# Side-chain swaps in a minibinder against a DUF4258 protein

The target was a DUF4258 domain-containing protein from Alphaproteobacteria.

Target sequence: MAMPFSLHLPARPIILIGVMTEKPEQKPKVISFGRSARECAEVIRSLAKESRNVFFSEHACERMEERGIMDTEALGVLRLGHIEGEPRQGEEPGEIVVKMVFAKKRERAIGVVTVILKGREKLLVSTVEWEDER

Starting binder sequence: DDEEAFRRAAREIPTYSPEERAAALATMERFKEAILEESRRLMGGPPEGIVSASDARLYQLARQLIRRLRAQ

Computed backbone of the complex, before any changes:
């Protein structure tokens, strides 16, 4: 049976599986009140500069779609935002859950809940929301 | 540009017969699953059900297309 519609499917997502440059191992940081929040926010901003370090849960994708929030806007919050509240332990040992918030001038604020995964080399966005709809 | 061609085609989806719609849905579900499989490979392990940021737009578009086909 031929394809029943003219939709051209993109080639399988092409991701260059090249040699990733190894970064020097960072020493473990002791999480302390106040300082760990600032340090977590800086880790998130640094990792988010490279989109290959950022992943979205299917749930986060659904929320973005329902709320009309673009993936580029969520990435912008991770890159430019500030922590709201305190970092929390994630579901697995070594995971840190952080909420980042950002608004461009005269725009609605967006909140992004992200997990700094064990190893601190990747971010998993678990929730994205308009702050004025909480 | 494969992504742009996909976006254009998705905007112009015609109304299909039941057989055409079923085939289109099966195709789109496989495409969506391929994105998830590649995203997990790039992650290098758990968790499951993740989408790399580089494929997030394609994933969202695939979901929108599936919804539109189901609504026919």
């Amino acid at each position: 049976m031929a394809m029943p519609f003219s939709l051209h499917l993109p080639a399988r997502p092409i991701i260059l599986i090249g040699v990733m440059t190894e970064k020097p191992e960072q020493k473990p940081k002791v999480i302390s009140f106040g300082r760990s929040a600032r340090e977590c926010a800086e880790v998130i901003r640094s990792l988010a500069k490279e989109s290959r370090n950022v992943f979205f849960s299917e749930h986060a994708c659904e929320r973005m779609e329902e709320r009309g929030i673009m993936d580029t806007e969520a990435l912008g919050v991770l890159r430019l935002g500030h922590i709201e509240g305190e970092p929390r332990q994630g579901e697995e040992p070594g995971e840190i859950v952080v909420k980042m918030v950002f608004a461009k001038k005269r725009e609605r604020a967006i909140g992004v809940v992200t997990v700094i995964l064990k190893g601190r080399e990747k971010l998993l966005v678990s929730t994205v929301e308009w702050e004025d709809e909480r | 540009d494969d992504e742009e061609a996909f976006r254009r085609a998705a905007r112009e989806i015609p109304t299909y017969s039941p057989e055409e719609r079923a085939a289109a849905l099966a195709t789109m579900e496989r495409f969506k699953e391929a994105i998830l499989e590649e995203s997990r490979r790039l992650m290098g392990g758990p968790p499951e059900g993740i989408v790399s940021a580089s494929d997030a737009r394609l994933y969202q578009l695939a979901r929108q297309l599936i919804r539109r086909l189901r609504a026919q």

Nothing was measured experimentally; all structures and effects on binding are computed predictions.

## A to P at position 56 and R to K at position 67

Predicted affinity fell sharply with these two binder swaps, and the starting design remained the incumbent. Binder A56 had rested against target F56 and D71, while binder R67 formed a salt bridge with target E65. The variant could not be placed reliably. Proline may have distorted the third helix, but the swaps' effects could not be separated.

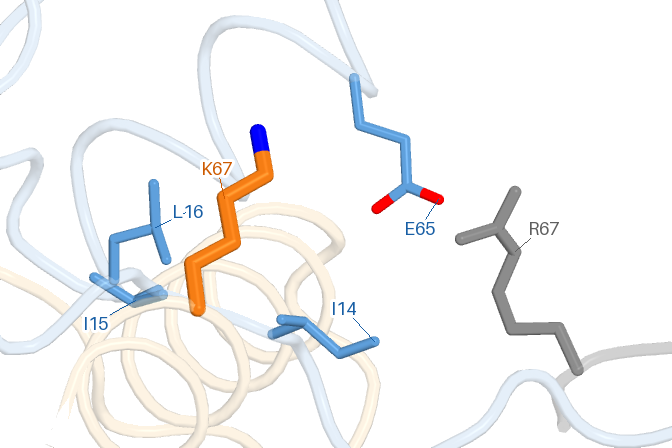
R to K at position 67, overlaid on the earlier pose, with the old side chain gray, the new one orange and target I14, I15, L16 and E65 blue. Only one of the repeated predictions is pictured each time, with dashes for its possible hydrogen bonds; the text counts only contacts that most of the models share.

## A to E at position 56

The calculation strongly disfavored this variant and gave it no dependable pose. Glutamate probably fitted poorly where alanine had sat, bringing a negative charge beside the target's aromatic F56 and acidic D71.

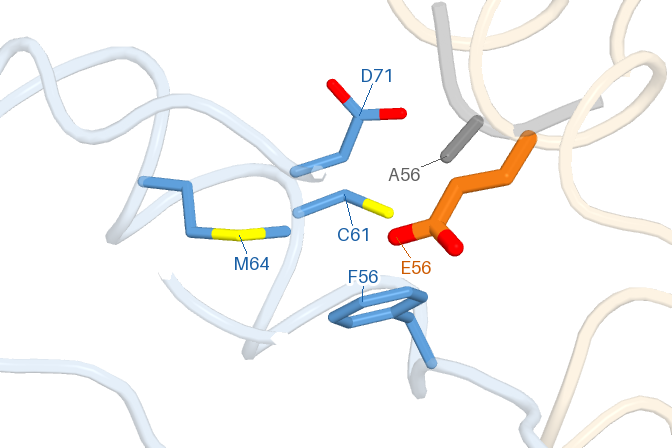
A to E at position 56, overlaid on the earlier pose, with target F56, C61, M64 and D71.

## R to Q at position 68

Predicted affinity rose, making this variant the incumbent. Neither side chain held a steady contact with the target, but the binder shifted, bringing its Q60 and R63 against target E65. The benefit was presumably indirect.

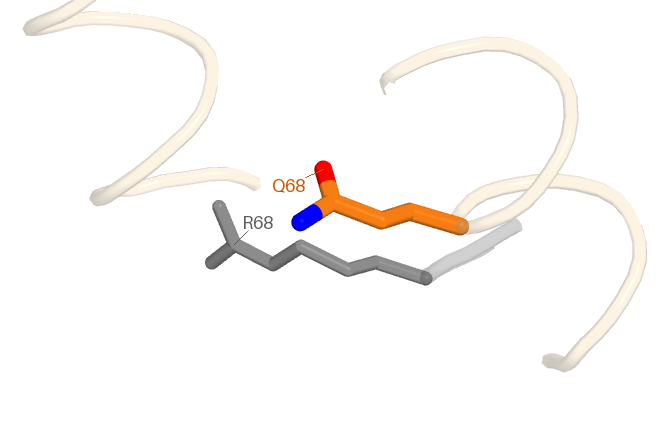
R to Q at position 68, with no target residue near enough to draw.

## I to Y at position 13 and R to V at position 41

This pair came out about level in the prediction and was not kept. Binder position 13 had no lasting contact before or after, and valine gave up only R41's glancing contact with target V19 and T21. In the shifted pose, binder A53 met target S51, while binder L65 left target F5.

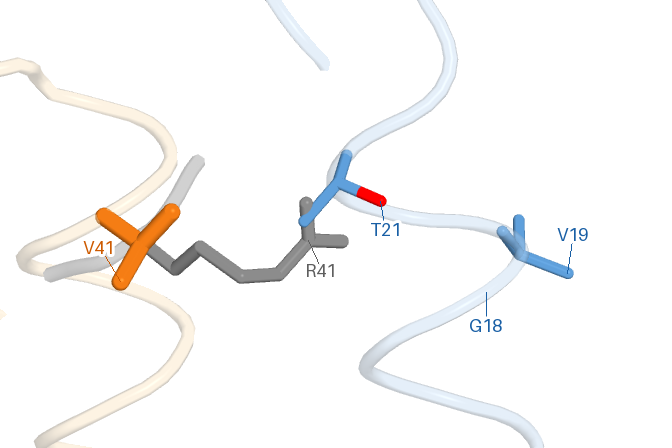
R to V at position 41, with target G18, V19 and T21.

## Y to I at position 59

The variant was far inferior by the score. Binder Y59 had hydrogen-bonded to target E58 and leaned on target C61; with isoleucine, no reliable pose emerged. The site likely needed tyrosine's reach and hydroxyl group, both of which isoleucine lacks.

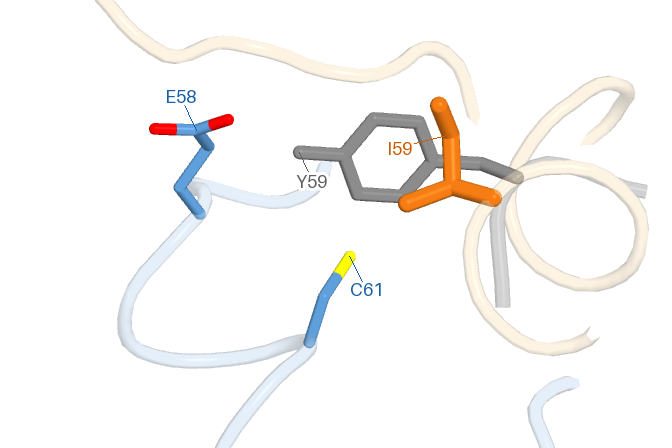
Y to I at position 59, with target E58 and C61.

## R to L at position 57

Predicted affinity decreased steeply. Binder R57 had lain against target M70 and formed a salt bridge with target D71, whereas the variant's placement was uncertain. Leucine can pack against methionine but cannot pair with aspartate, suggesting that the charge mattered.

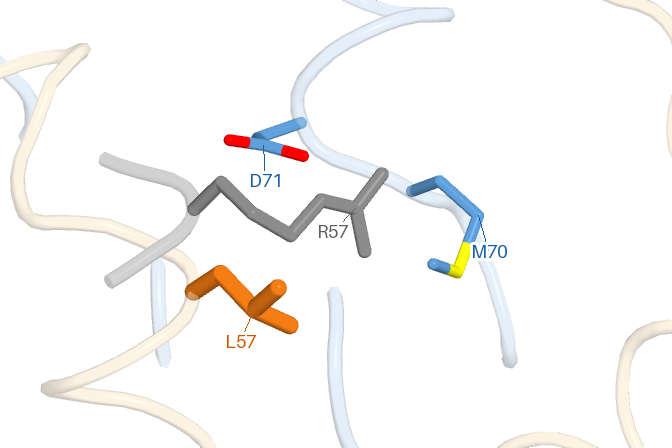
R to L at position 57, with target M70 and D71.

## M to L at position 43

This swap came out behind in the prediction. The pose moved, yet leucine touched target F55, L117 and K122 just as methionine had, so the contacts did not explain the loss. Methionine's flexible, unbranched chain may have fitted this largely nonpolar patch more closely.

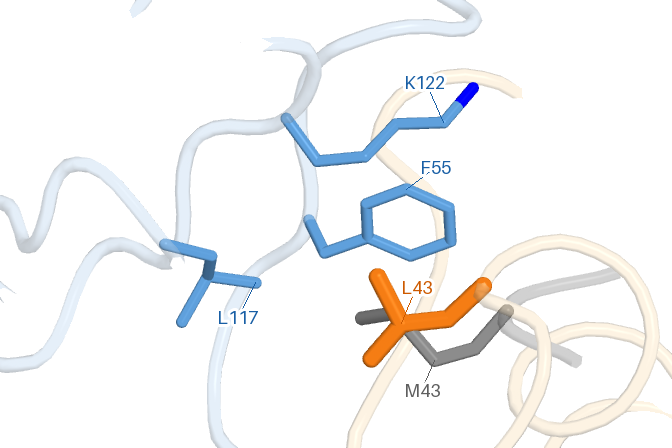
M to L at position 43, with target F55, L117 and K122.

## M to P at position 43

Proline was heavily disfavored by the calculation. Methionine's contacts with target F55, L117 and K122 disappeared, and as the binder shifted, its Q60 left target E65 and its A53 met target S51. Proline probably both emptied the patch and disturbed the second helix.

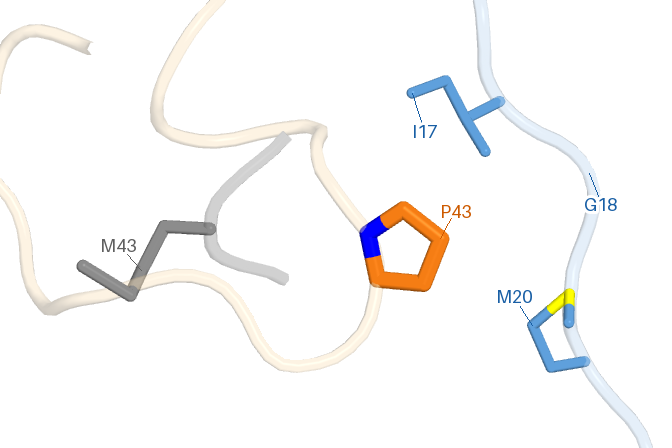
M to P at position 43, with the old binder overlaid on the new pose beside target I17, G18 and M20.

## Y to V at position 59

Predicted affinity fell far below the incumbent's. Tyrosine had engaged target E58 and C61, and valine, like isoleucine, yielded no trustworthy pose. A short, branched hydrocarbon apparently could not replace the ring and its hydrogen bond.

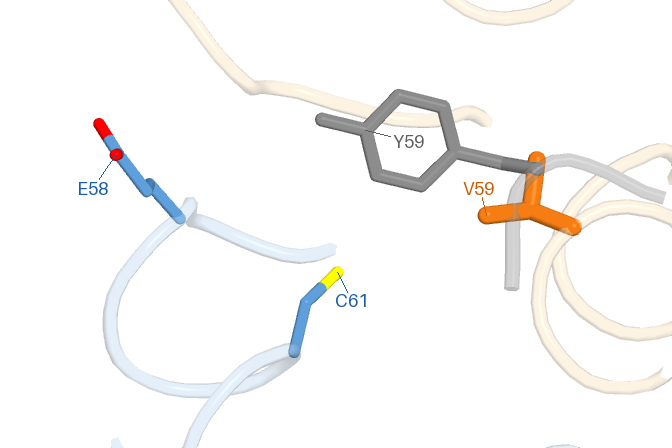
Y to V at position 59, with target E58 and C61.

## F to L at position 31 and A to V at position 56

The variant came out ahead in the prediction, and both swaps joined Q68 in the incumbent. Leucine lost F31's contacts with target P10 and I14, while valine kept target F56 and D71 and also reached C61. With the pose shifted, binder Y59 packed against target E58, but binder R63 and L65 parted from target E65 and F5, respectively. Valine may have filled spare room, although neither swap was tested alone.

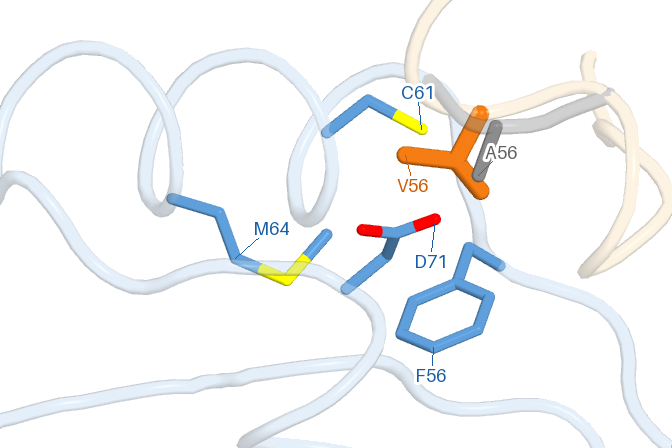
A to V at position 56, with target F56, C61, M64 and D71.

## R to Q at position 67

Predicted affinity decreased. Glutamine lost R67's salt bridge to target E65, which paired with binder R63 instead, and binder M43 lost touch with target K122. The contacts did not establish which change was responsible.

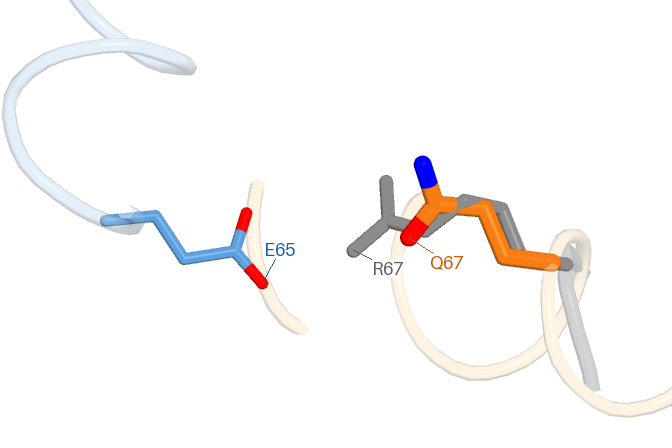
R to Q at position 67, with target E65.

## V to A at position 51

This variant finished far behind in the prediction. Binder V51, in a short strand, had made a backbone hydrogen bond with target F56 and nestled against target C61. Alanine gave no credible pose despite having the same backbone groups, so valine's bulk and preference for strands probably supported the pairing.

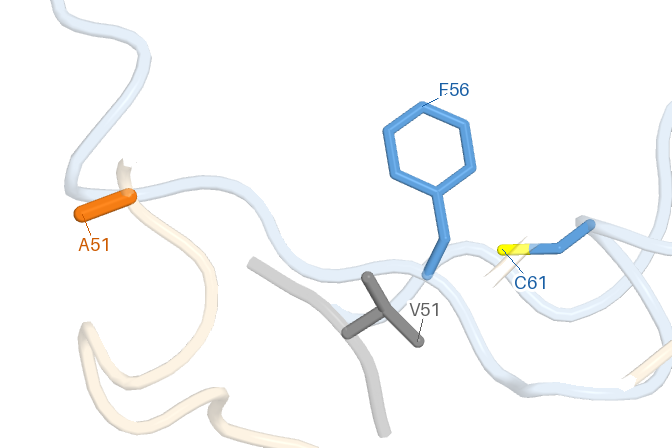
V to A at position 51, overlaid on the earlier pose, with target F56 and C61.

## E to L at position 29

The calculation favored this variant, which became the incumbent. Neither residue touched the target consistently, but the pose adjusted and binder P47 settled against target L124. Leucine may have acted through the binder's own fold, though the contacts left the cause open.

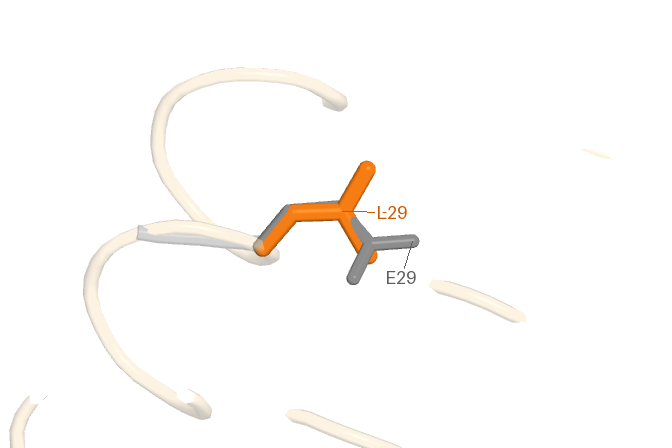
E to L at position 29, with the old binder overlaid on the new pose and no target residue near enough to draw.

## R to E at position 67

Predicted affinity was essentially unchanged, and the incumbent kept R67. The salt bridge to target E65 vanished with no new contact in its place. That bridge therefore seemed dispensable here, and its loss alone was a poor explanation for the earlier glutamine result.

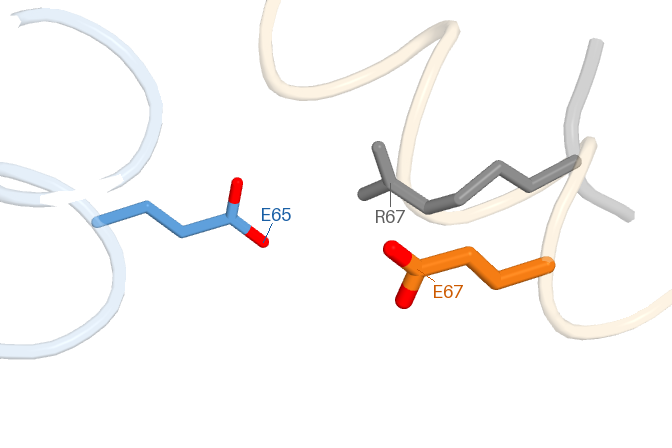
R to E at position 67, with target E65.

## L to I at position 36

Predicted affinity fell markedly. Both isomers touched target E58. Binder P47 lost target L124, while binder E12, E20 and T27 gained contacts with target S6, P4 and M3, respectively. These changes did not readily explain so large a loss; branching next to the backbone may have suited the second helix poorly.

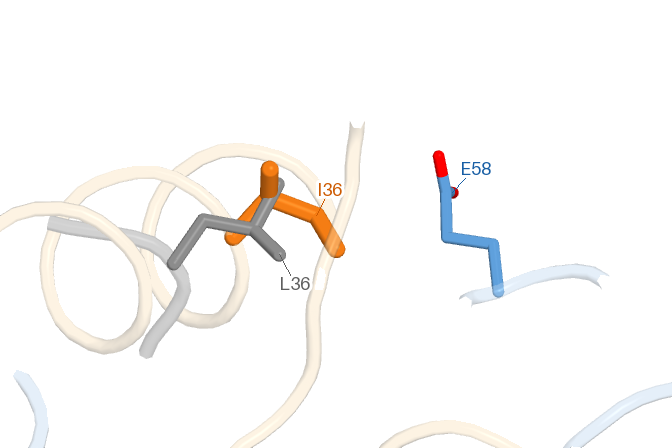
L to I at position 36, with target E58.

## Y to E at position 16 and V to A at position 56

By the score, this pair was greatly inferior. Glutamate abandoned Y16's contact with target L7, and alanine retained target F56 and D71 but lost C61. As the binder moved, its Q64 lost a hydrogen bond to target E65 and its A53 met target S51. Reduced nonpolar packing at either swapped position could have contributed.

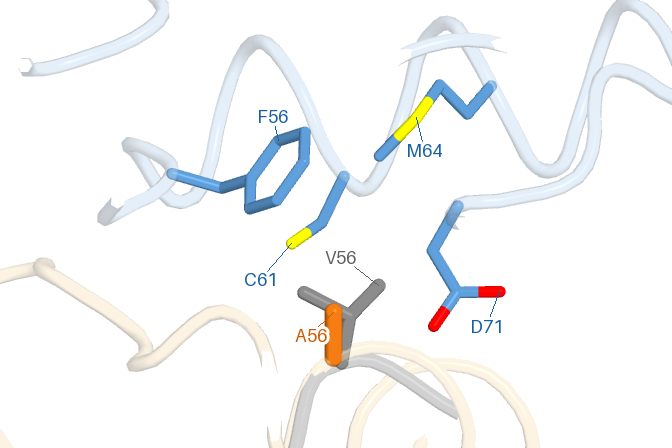
V to A at position 56, with target F56, C61, M64 and D71.

## The final design and what the target wants

The best design carried E to L at position 29, F to L at position 31, A to V at position 56 and R to Q at position 68. It came out far ahead of the start in the prediction, with a confidently modelled interface.

Final binder sequence: DDEEAFRRAAREIPTYSPEERAAALATMLRLKEAILEESRRLMGGPPEGIVSASDVRLYQLARQLIRQLRAQ

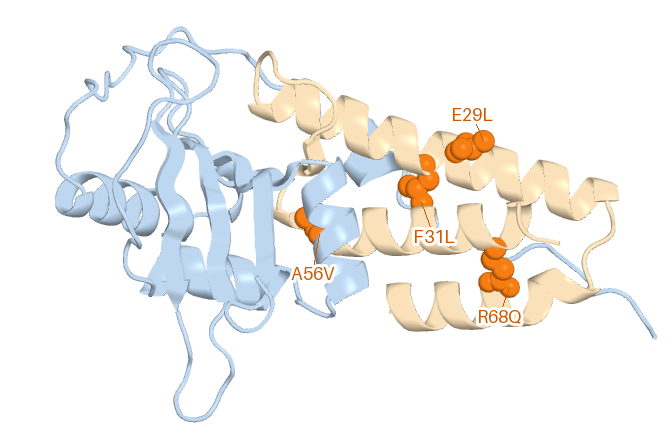
The final complex, with the target pale blue, the binder pale orange and side chains that differ from the start as orange spheres.

The predictions favored a binder whose G49, V51 and A53 made backbone hydrogen bonds with target E58, F56 and V54, with valine preferred to alanine at position 51. Around this pairing, they favored flexible M43 against target F55, L117 and K122, positive R57 opposite target D71, and aromatic, hydrogen-bonding Y59 beside target E58 and C61. Binder position 56 suited a small nonpolar residue, with valine's advantage seen only in paired swaps, and position 36 preferred leucine to isoleucine. Binder L29 and Q68 helped without steady target contacts, while the evidence for a positive charge at position 67 was mixed.

The calculation disfavored proline at the helical contacts tested, glutamate at binder position 56, and branched aliphatic replacements for binder M43, R57 or Y59.